Mutating a nanobody against an ABM domain-containing protein

The surface covered by this nanobody ran along a helical stretch of the target, through a proline-containing loop and onto neighbouring strands. The target was an ABM domain-containing protein from Methanoculleus, possibly just one domain of it. All structures and binding effects here were predicted by computation, not found by experiment.

Target sequence: MVVARMSVWKFKSGRRESAFNAIEQIKANAQKTDGFMGHLFLMPQENPDSMTAISLWENEEAARSSMQGLFQEASRDLTEYISSPPEVTTYRVYSANVSDVRPQMAQPV

Starting nanobody: QVQLVESGGGLVQAGGSLRLSCAASGFTSEIFVLYWYRQAPGKEREWVAAIFTGDGSTRYADSVKGRFTISRDNAKNTVYLQMNSLKPEDTAVYYCNVMVESDFARLRFYWGQGTQVTVSA

Folding the sequences together gives this model.
Amino acid sequence: MVVARMSVWKFKSGRRESAFNAIEQIKANAQKTDGFMGHLFLMPQENPDSMTAISLWENEEAARSSMQGLFQEASRDLTEYISSPPEVTTYRVYSANVSDVRPQMAQPV
Amino acid sequence: QVQLVESGGGLVQAGGSLRLSCAASGFTSEIFVLYWYRQAPGKEREWVAAIFTGDGSTRYADSVKGRFTISRDNAKNTVYLQMNSLKPEDTAVYYCNVMVESDFARLRFYWGQGTQVTVSA
């Protein structure tokens, strides 16, 4: 059964964009992790110092294994930018249907 | 029932040392990461140090590197923060925090009540 991990990251005031290079490395590492199925990184419009990450895993074992590897490394690499530990919740995915999402880099500001 | 109790805070002159302890009891699940945070009056809470249970590696905020050392007792769920060469800027309430895995890979985190550290000029 597919598993989703939702984590809410609270950055020090004004420091979210300073973490973007570290976040890109985390994204690249996720693509190489067994059982990884995809992710979303969400920037709340009302909260410029927050980021919500959702990662998808093909089963519970893959999600659990990624806690000790990928997630712990991400936590280590983001620690200097955040003001508190991330809030983390894990879900069994009841249903998913997702179209291709256009890459963010293709959109000039 | 999980409990985190900080101790070792107090008043110290600049250049002095303190050792904070965080005693954890009631844990039945594996701890992922142990942290120290601090919060000065009127400031955001900031991360100070971390120890990762997988490989025992440690990380420090730039403002405390070389002065503070986080460590863990192998036989206990007790985490220490050795603070040397203290500065007035280190004045804060210091909190320990642990993250543990519960059933179904859910993370829970627990905070201590904090211990005051005051560094006088």

Numbering runs sequentially along each chain, not by an antibody scheme. Mutations always refer to the binder, and the starting nanobody was the first lead.

1. Phe32Gly, Asp55Asn and Arg106Leu together were computed to be negative for binding relative to the start. In the starting complex, Phe32 of CDR1 lay against target Met67 and Gln68, and Asp55 of CDR2 formed a salt bridge with target Arg76; Arg106 of CDR3 only grazed target Thr90. The mutant had no reliable pose, so blaming the missing ring or charge remained an inference.

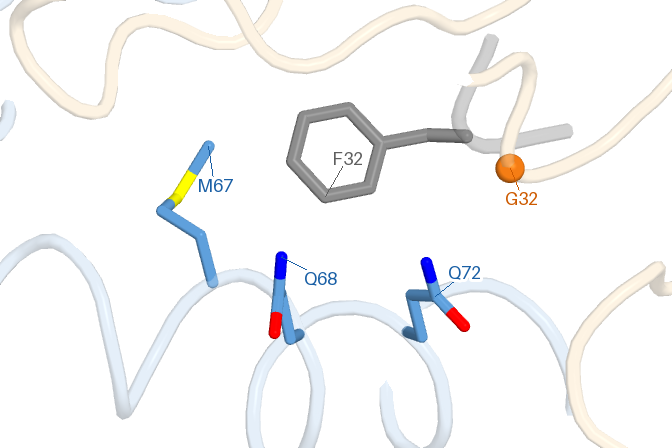
Phe32Gly near target Met67, Gln68 and Gln72, with the old side chain gray, the new one orange and target residues blue. Only one of the repeated predictions is pictured each time, with dashes for its possible hydrogen bonds; some don't hold up in repeat predictions, and the text doesn't count them.

2. The Phe104Tyr and Ala105His mutant seemed, by prediction, to bind less strongly than the current lead. In CDR3, Phe104 had rested on target Val3, Glu60 and Thr90 through Arg92, with Ala105 against target Arg64. An added hydroxyl or a bulkier neighbour may have fitted poorly, but no dependable pose emerged to show it.

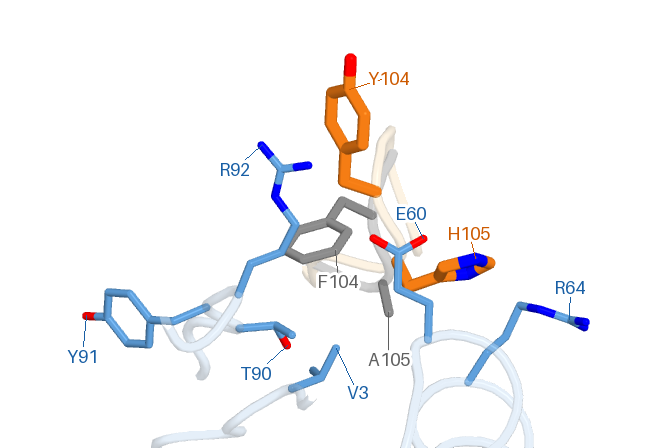
Phe104Tyr and Ala105His near target Val3, Glu60, Arg64 and Arg92.

3. For Gly54Ser, Leu107Val and Phe109Asn, the predicted verdict was favorable. In CDR2, Ser54 hydrogen-bonded to target Gln72 and Arg76, where glycine had hardly made contact. In CDR3, Val107 kept target Met67 and Val88 but released Phe71, which binder Met99 picked up. Asn109 traded packing on target Glu87 for a hydrogen bond to the Pro86 backbone. The new polar contacts plausibly helped, and all three mutations were carried forward.

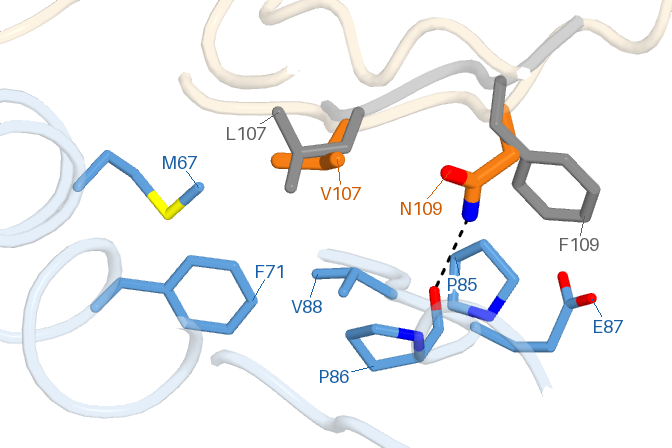
Leu107Val and Phe109Asn near target Met67, Phe71, Pro86 and Val88.

4. With Met99Leu and Asn109Tyr in CDR3, predicted affinity held steady. Leu99 kept target Phe71 but lost Pro86. Tyr109 preserved the backbone hydrogen bond and covered target Pro85 and Pro86, while binder Trp111 left Pro85. Packing appeared merely redistributed, and the current lead stayed.

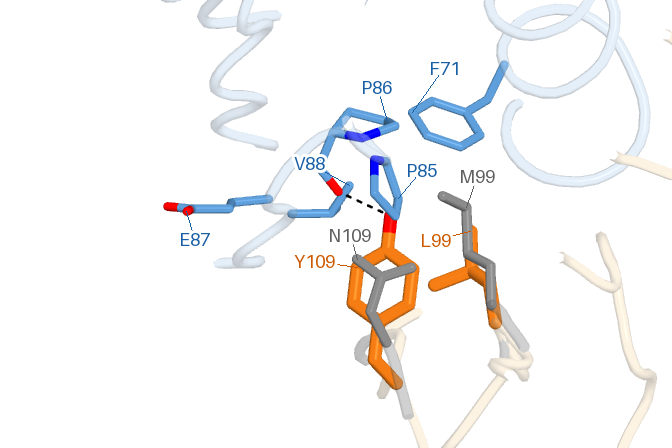
Met99Leu and Asn109Tyr near target Phe71, Pro85 and Pro86.

5. Evaluated together, Val33Ile and Ala105Glu were predicted to bind more strongly than the current lead. Ile33 in CDR1 just reached target Gln72 and Ser75, which valine had not. Position 105 exchanged packing on target Ala63 and a backbone hydrogen bond to Thr90 for a salt bridge with Arg92. Charge pairing was a plausible contributor, and both mutations were kept.

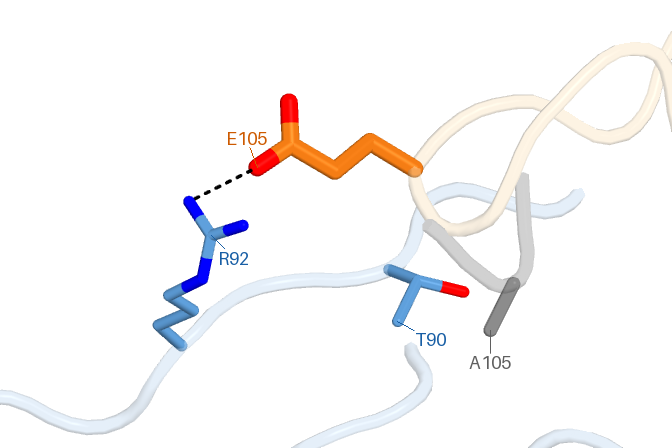
Ala105Glu near target Thr90 and Arg92, with the old binder laid onto the new pose.

6. Given Glu101Trp and Phe104Gln in CDR3, the modelled complex was about as stable as before. Trp101 replaced a salt bridge to target Arg64 with packing on Arg64 and Met67, while Gln104 lost phenylalanine's contacts. The large indole may have offset that loss. Neither mutation was kept.

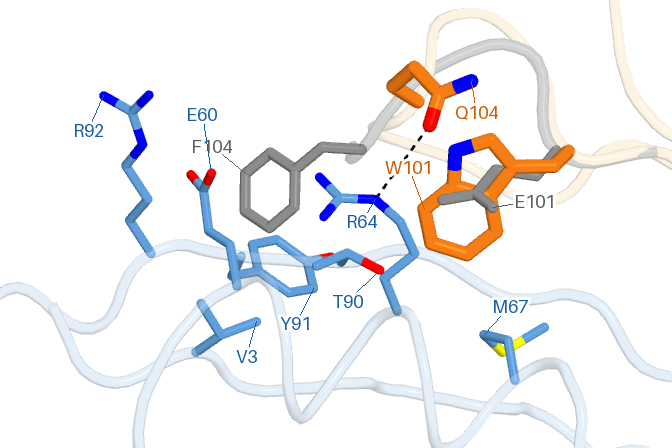
Glu101Trp and Phe104Gln near target Val3, Glu60, Arg64 and Met67.

7. Ser29Gly with Phe32Leu, both in CDR1, was computed to be positive for binding. Position 29 made no lasting contact either way. Position 32 gave up packing on target Met67 and Gln68 for a backbone hydrogen bond to Gln72, and binder Glu101 gained Met67. The loop may have settled more comfortably, though the contacts did not clearly explain the gain. This became the current lead.

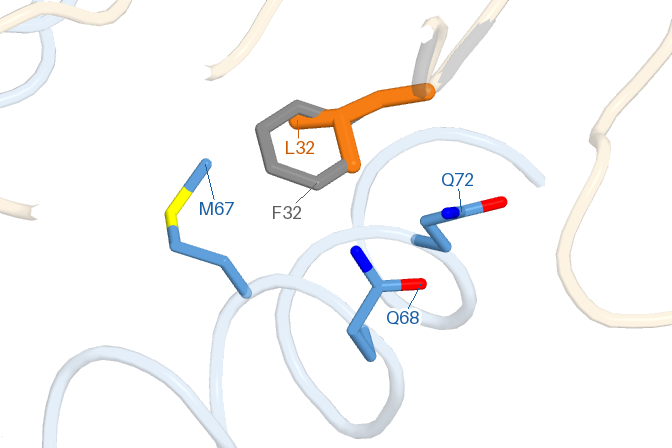
Phe32Leu near target Met67, Gln68 and Gln72.

8. The Ser57Glu and Arg59Ser mutant, altered in CDR2, seemed in the model to bind about as strongly as the current lead. Ser59 removed a positive charge near target Arg76, but also arginine's packing there. Glu57 scarcely reached Arg76, to which serine had hydrogen-bonded. Relieved repulsion perhaps balanced lost contact, and the lead was unchanged.

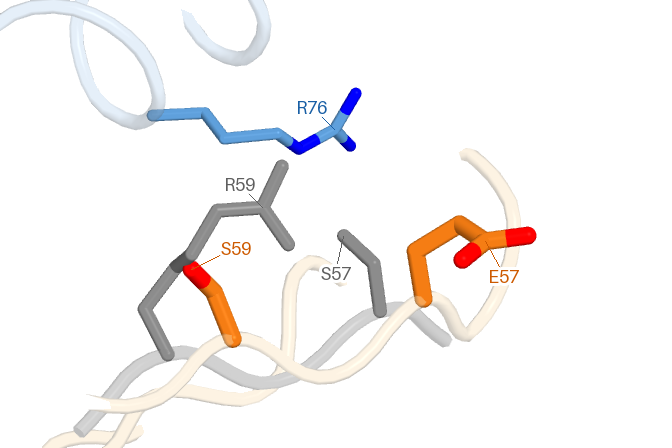
Ser57Glu and Arg59Ser near target Arg76.

9. For Ser54Leu and Asn109Asp, the predicted verdict was strongly unfavorable. Leu54 touched target Gly69 and Gln72 but lacked serine's side-chain hydrogen bond to Gln72. Asp109 lost hold of target Pro85 and Pro86. Unlike asparagine, charged aspartate cannot donate a hydrogen bond to a backbone carbonyl, which may explain that detachment.

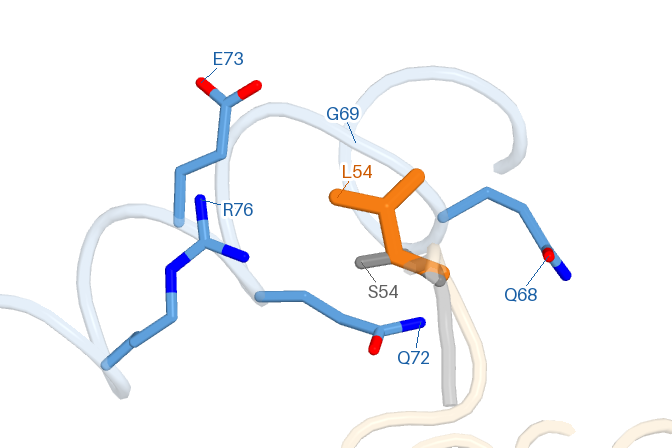
Ser54Leu near target Gly69, Gln72 and Arg76.

10. With Phe52Thr, Met99His and Phe104Leu, predicted affinity fell sharply. In CDR2, Thr52 shifted from target Ser75 toward Gln72, and binder Asp55 lost its salt bridge to Arg76. Leu104 left phenylalanine's patch and only brushed target Arg64. His99 added a hydrogen bond to the target Pro86 backbone, but apparently could not compensate for two missing rings.

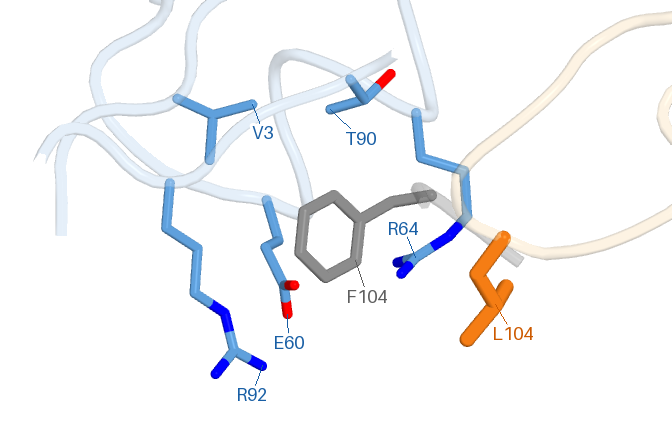
Phe104Leu near target Val3, Glu60, Arg64 and Arg92.

11. Evaluated as a pair, Phe52Leu and Arg59Tyr were predicted to bind much more weakly than the current lead. Both positions left target Arg76 for Gln72, and position 52 also lost Ser75. Backbone hydrogen bonds from binder residues 32, 53 and 54 to Gln72 disappeared, suggesting that the loops had slipped on the helix.

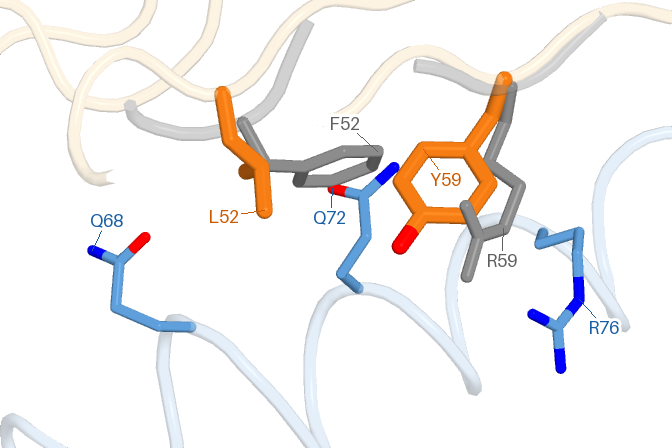
Phe52Leu and Arg59Tyr near target Gln72 and Arg76, with the old binder laid onto the new pose.

12. Given Tyr35Trp and Ser54Tyr, the modelled complex was more stable. The wider ring of Trp35 in CDR1 covered target Pro86 as well as Pro85; prolines pack well against aromatic faces. Tyr54 lost serine's side-chain bond to target Gln72 but lay across Gln72 and Glu73 and hydrogen-bonded to Arg76. Framework Trp47 gained a hydrogen bond to the target Thr79 backbone. Both mutations entered the current lead.

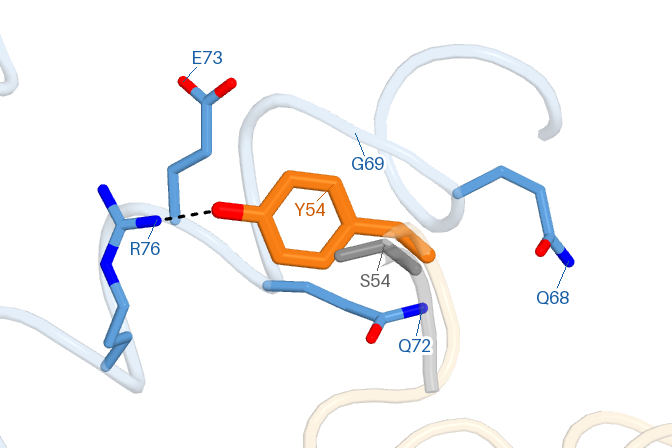
Ser54Tyr near target Gln72, Glu73 and Arg76.

13. Tyr54Gly with Val107Met was computed to be strongly negative for binding. Gly54 retained only the backbone hydrogen bond to target Gln72, whereas Met107 touched the same target residues as valine. Loss of tyrosine's packing and its bond to target Arg76 seemed the likelier cause.

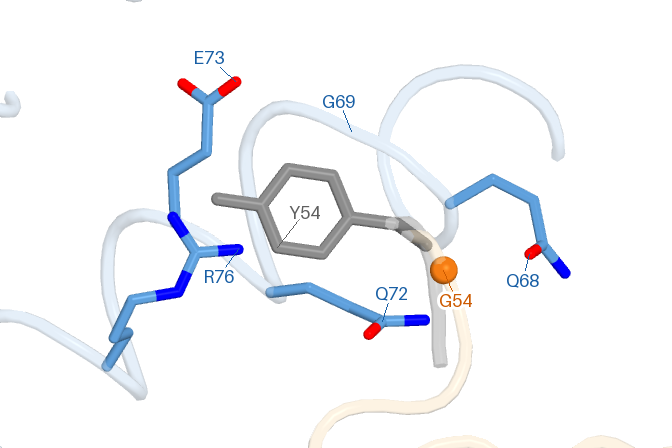
Tyr54Gly near target Gln72, Glu73 and Arg76.

14. The Tyr54Pro and Phe104Tyr mutant seemed, by prediction, to bind less strongly than the current lead. Proline, which has no backbone NH, lost tyrosine's contacts and merely grazed target Gln68. Tyr104 made no stable contact where phenylalanine had met target Val3, Glu60 and Arg92. Either loss could have been responsible.

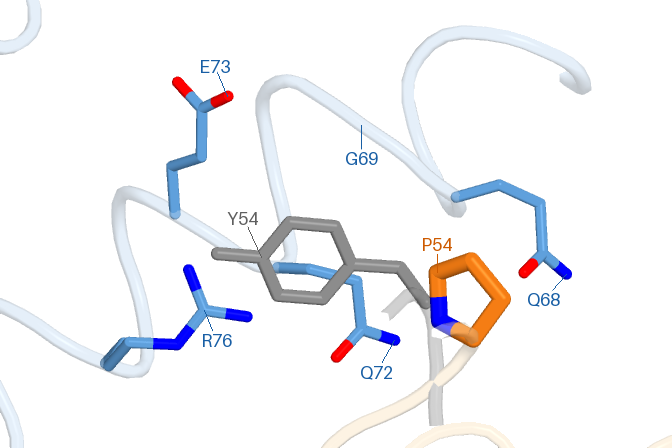
Tyr54Pro near target Gln68, Gln72 and Arg76.

15. For Leu32Asn, Tyr54Arg and Asn109His, the predicted verdict was strongly unfavorable. Asn32 replaced packing on target Met67 with hydrogen bonds to its backbone and to Gln72. Arg54 formed a salt bridge with target Glu73 but lost Arg76. His109 kept the bond to target Pro86 and added packing. So many new contacts explained the drop poorly, although burying polar groups can be costly.

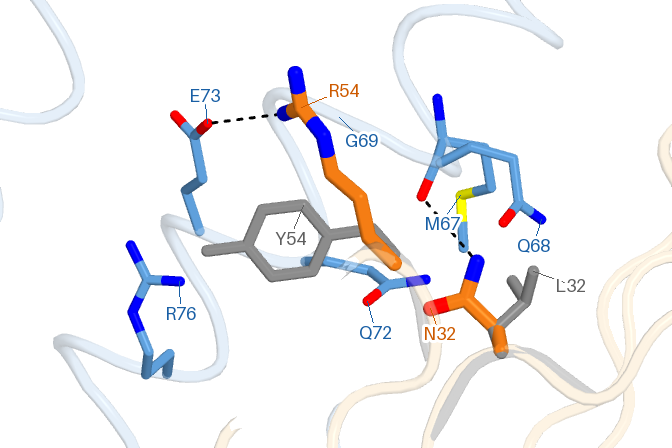
Leu32Asn and Tyr54Arg near target Met67, Gln72, Glu73 and Arg76.

16. With Ile33Phe and Phe104Ile, predicted affinity fell steeply. Phe33 reached beyond target Gln72 to Phe71 and Ser75, while binder Met99 lost Phe71, hinting at crowding. Ile104 abandoned target Val3 and Arg92 for Ala63, Arg64 and Thr90, so a branched side chain apparently could not stand in for the flat ring.

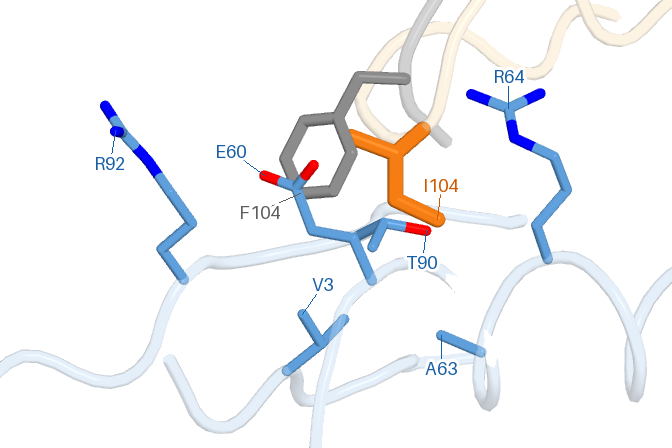
Phe104Ile near target Val3, Arg64, Thr90 and Arg92.

17. Evaluated together, Tyr54Arg, Phe104Tyr and Asn109Lys were predicted to bind far more weakly than the current lead. Arg54 lost target Glu73 and Arg76, perhaps repelled by the latter. Tyr104 and Lys109 made no persistent contacts, releasing the target's Val3 patch and Pro86 backbone, respectively.

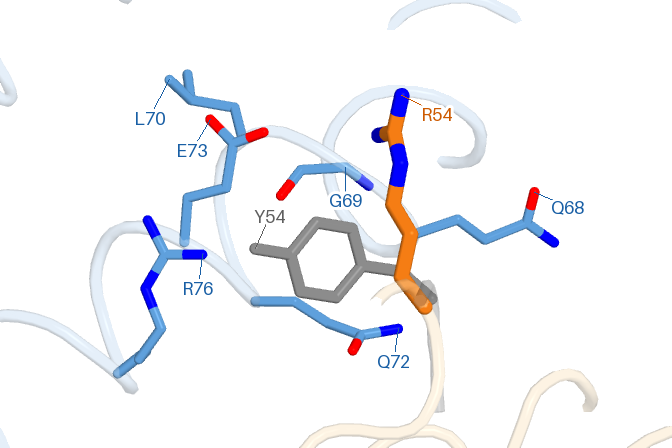
Tyr54Arg near target Gly69, Gln72, Glu73 and Arg76.

18. Given Leu32Tyr and Phe52Val, the modelled complex was much less stable. Tyr32 touched target Gln72 as well as Met67, and the smaller Val52 traded Ser75 for Gln72. Binder Trp47, Tyr54 and Glu101 all lost hydrogen bonds, suggesting a wider disturbance along the helix.

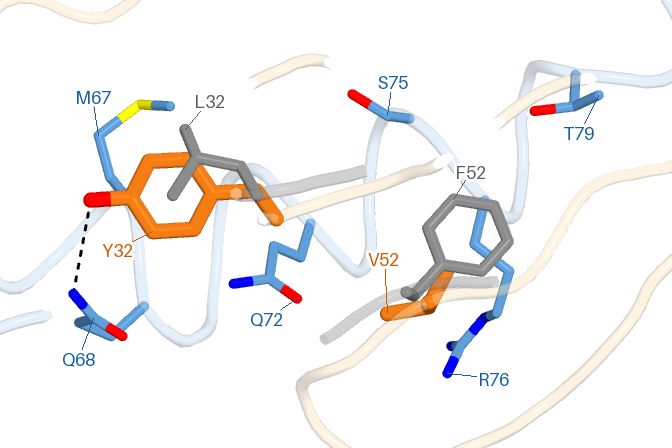
Leu32Tyr and Phe52Val near target Met67, Gln72, Ser75 and Arg76.

The best design overall was mutant 12, confidently posed and predicted to bind far better than the start. It carried Ser29Gly, Phe32Leu, Val33Ile, Tyr35Trp, Gly54Tyr, Ala105Glu, Leu107Val and Phe109Asn.

Final nanobody: QVQLVESGGGLVQAGGSLRLSCAASGFTGEILILWWYRQAPGKEREWVAAIFTYDGSTRYADSVKGRFTISRDNAKNTVYLQMNSLKPEDTAVYYCNVMVESDFERVRNYWGQGTQVTVSA

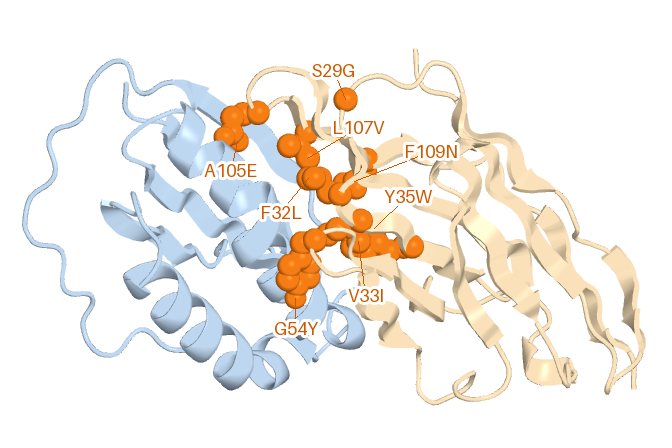
The whole final complex, with the target pale blue, the binder pale orange and side chains that differ from the start as orange spheres.

Because mutations always came in groups, individual preferences remained inferences. Along the target's Gln72 to Arg76 stretch, the predictions favored binder Phe52, a ring able to hydrogen-bond at 54 (tyrosine), and acidic Asp55. At target Pro85 and Pro86, they favored broad aromatic cover from Trp35, supported by framework Tyr37 and Trp111, with a neutral hydrogen-bond donor such as asparagine at 109. Target Met67, Phe71 and Val88 suited moderate hydrophobic side chains at binder 32, 99 and 107, and the Val3, Glu60 and Arg92 patch suited Phe104. Glu105 was retained, although its salt bridge was absent from the final model.

The predictions argued against smaller side chains at 52, giving up Tyr54, and a charge at 109. Replacing Phe104 also accompanied weaker predicted binding, except when glutamine arrived alongside Trp101.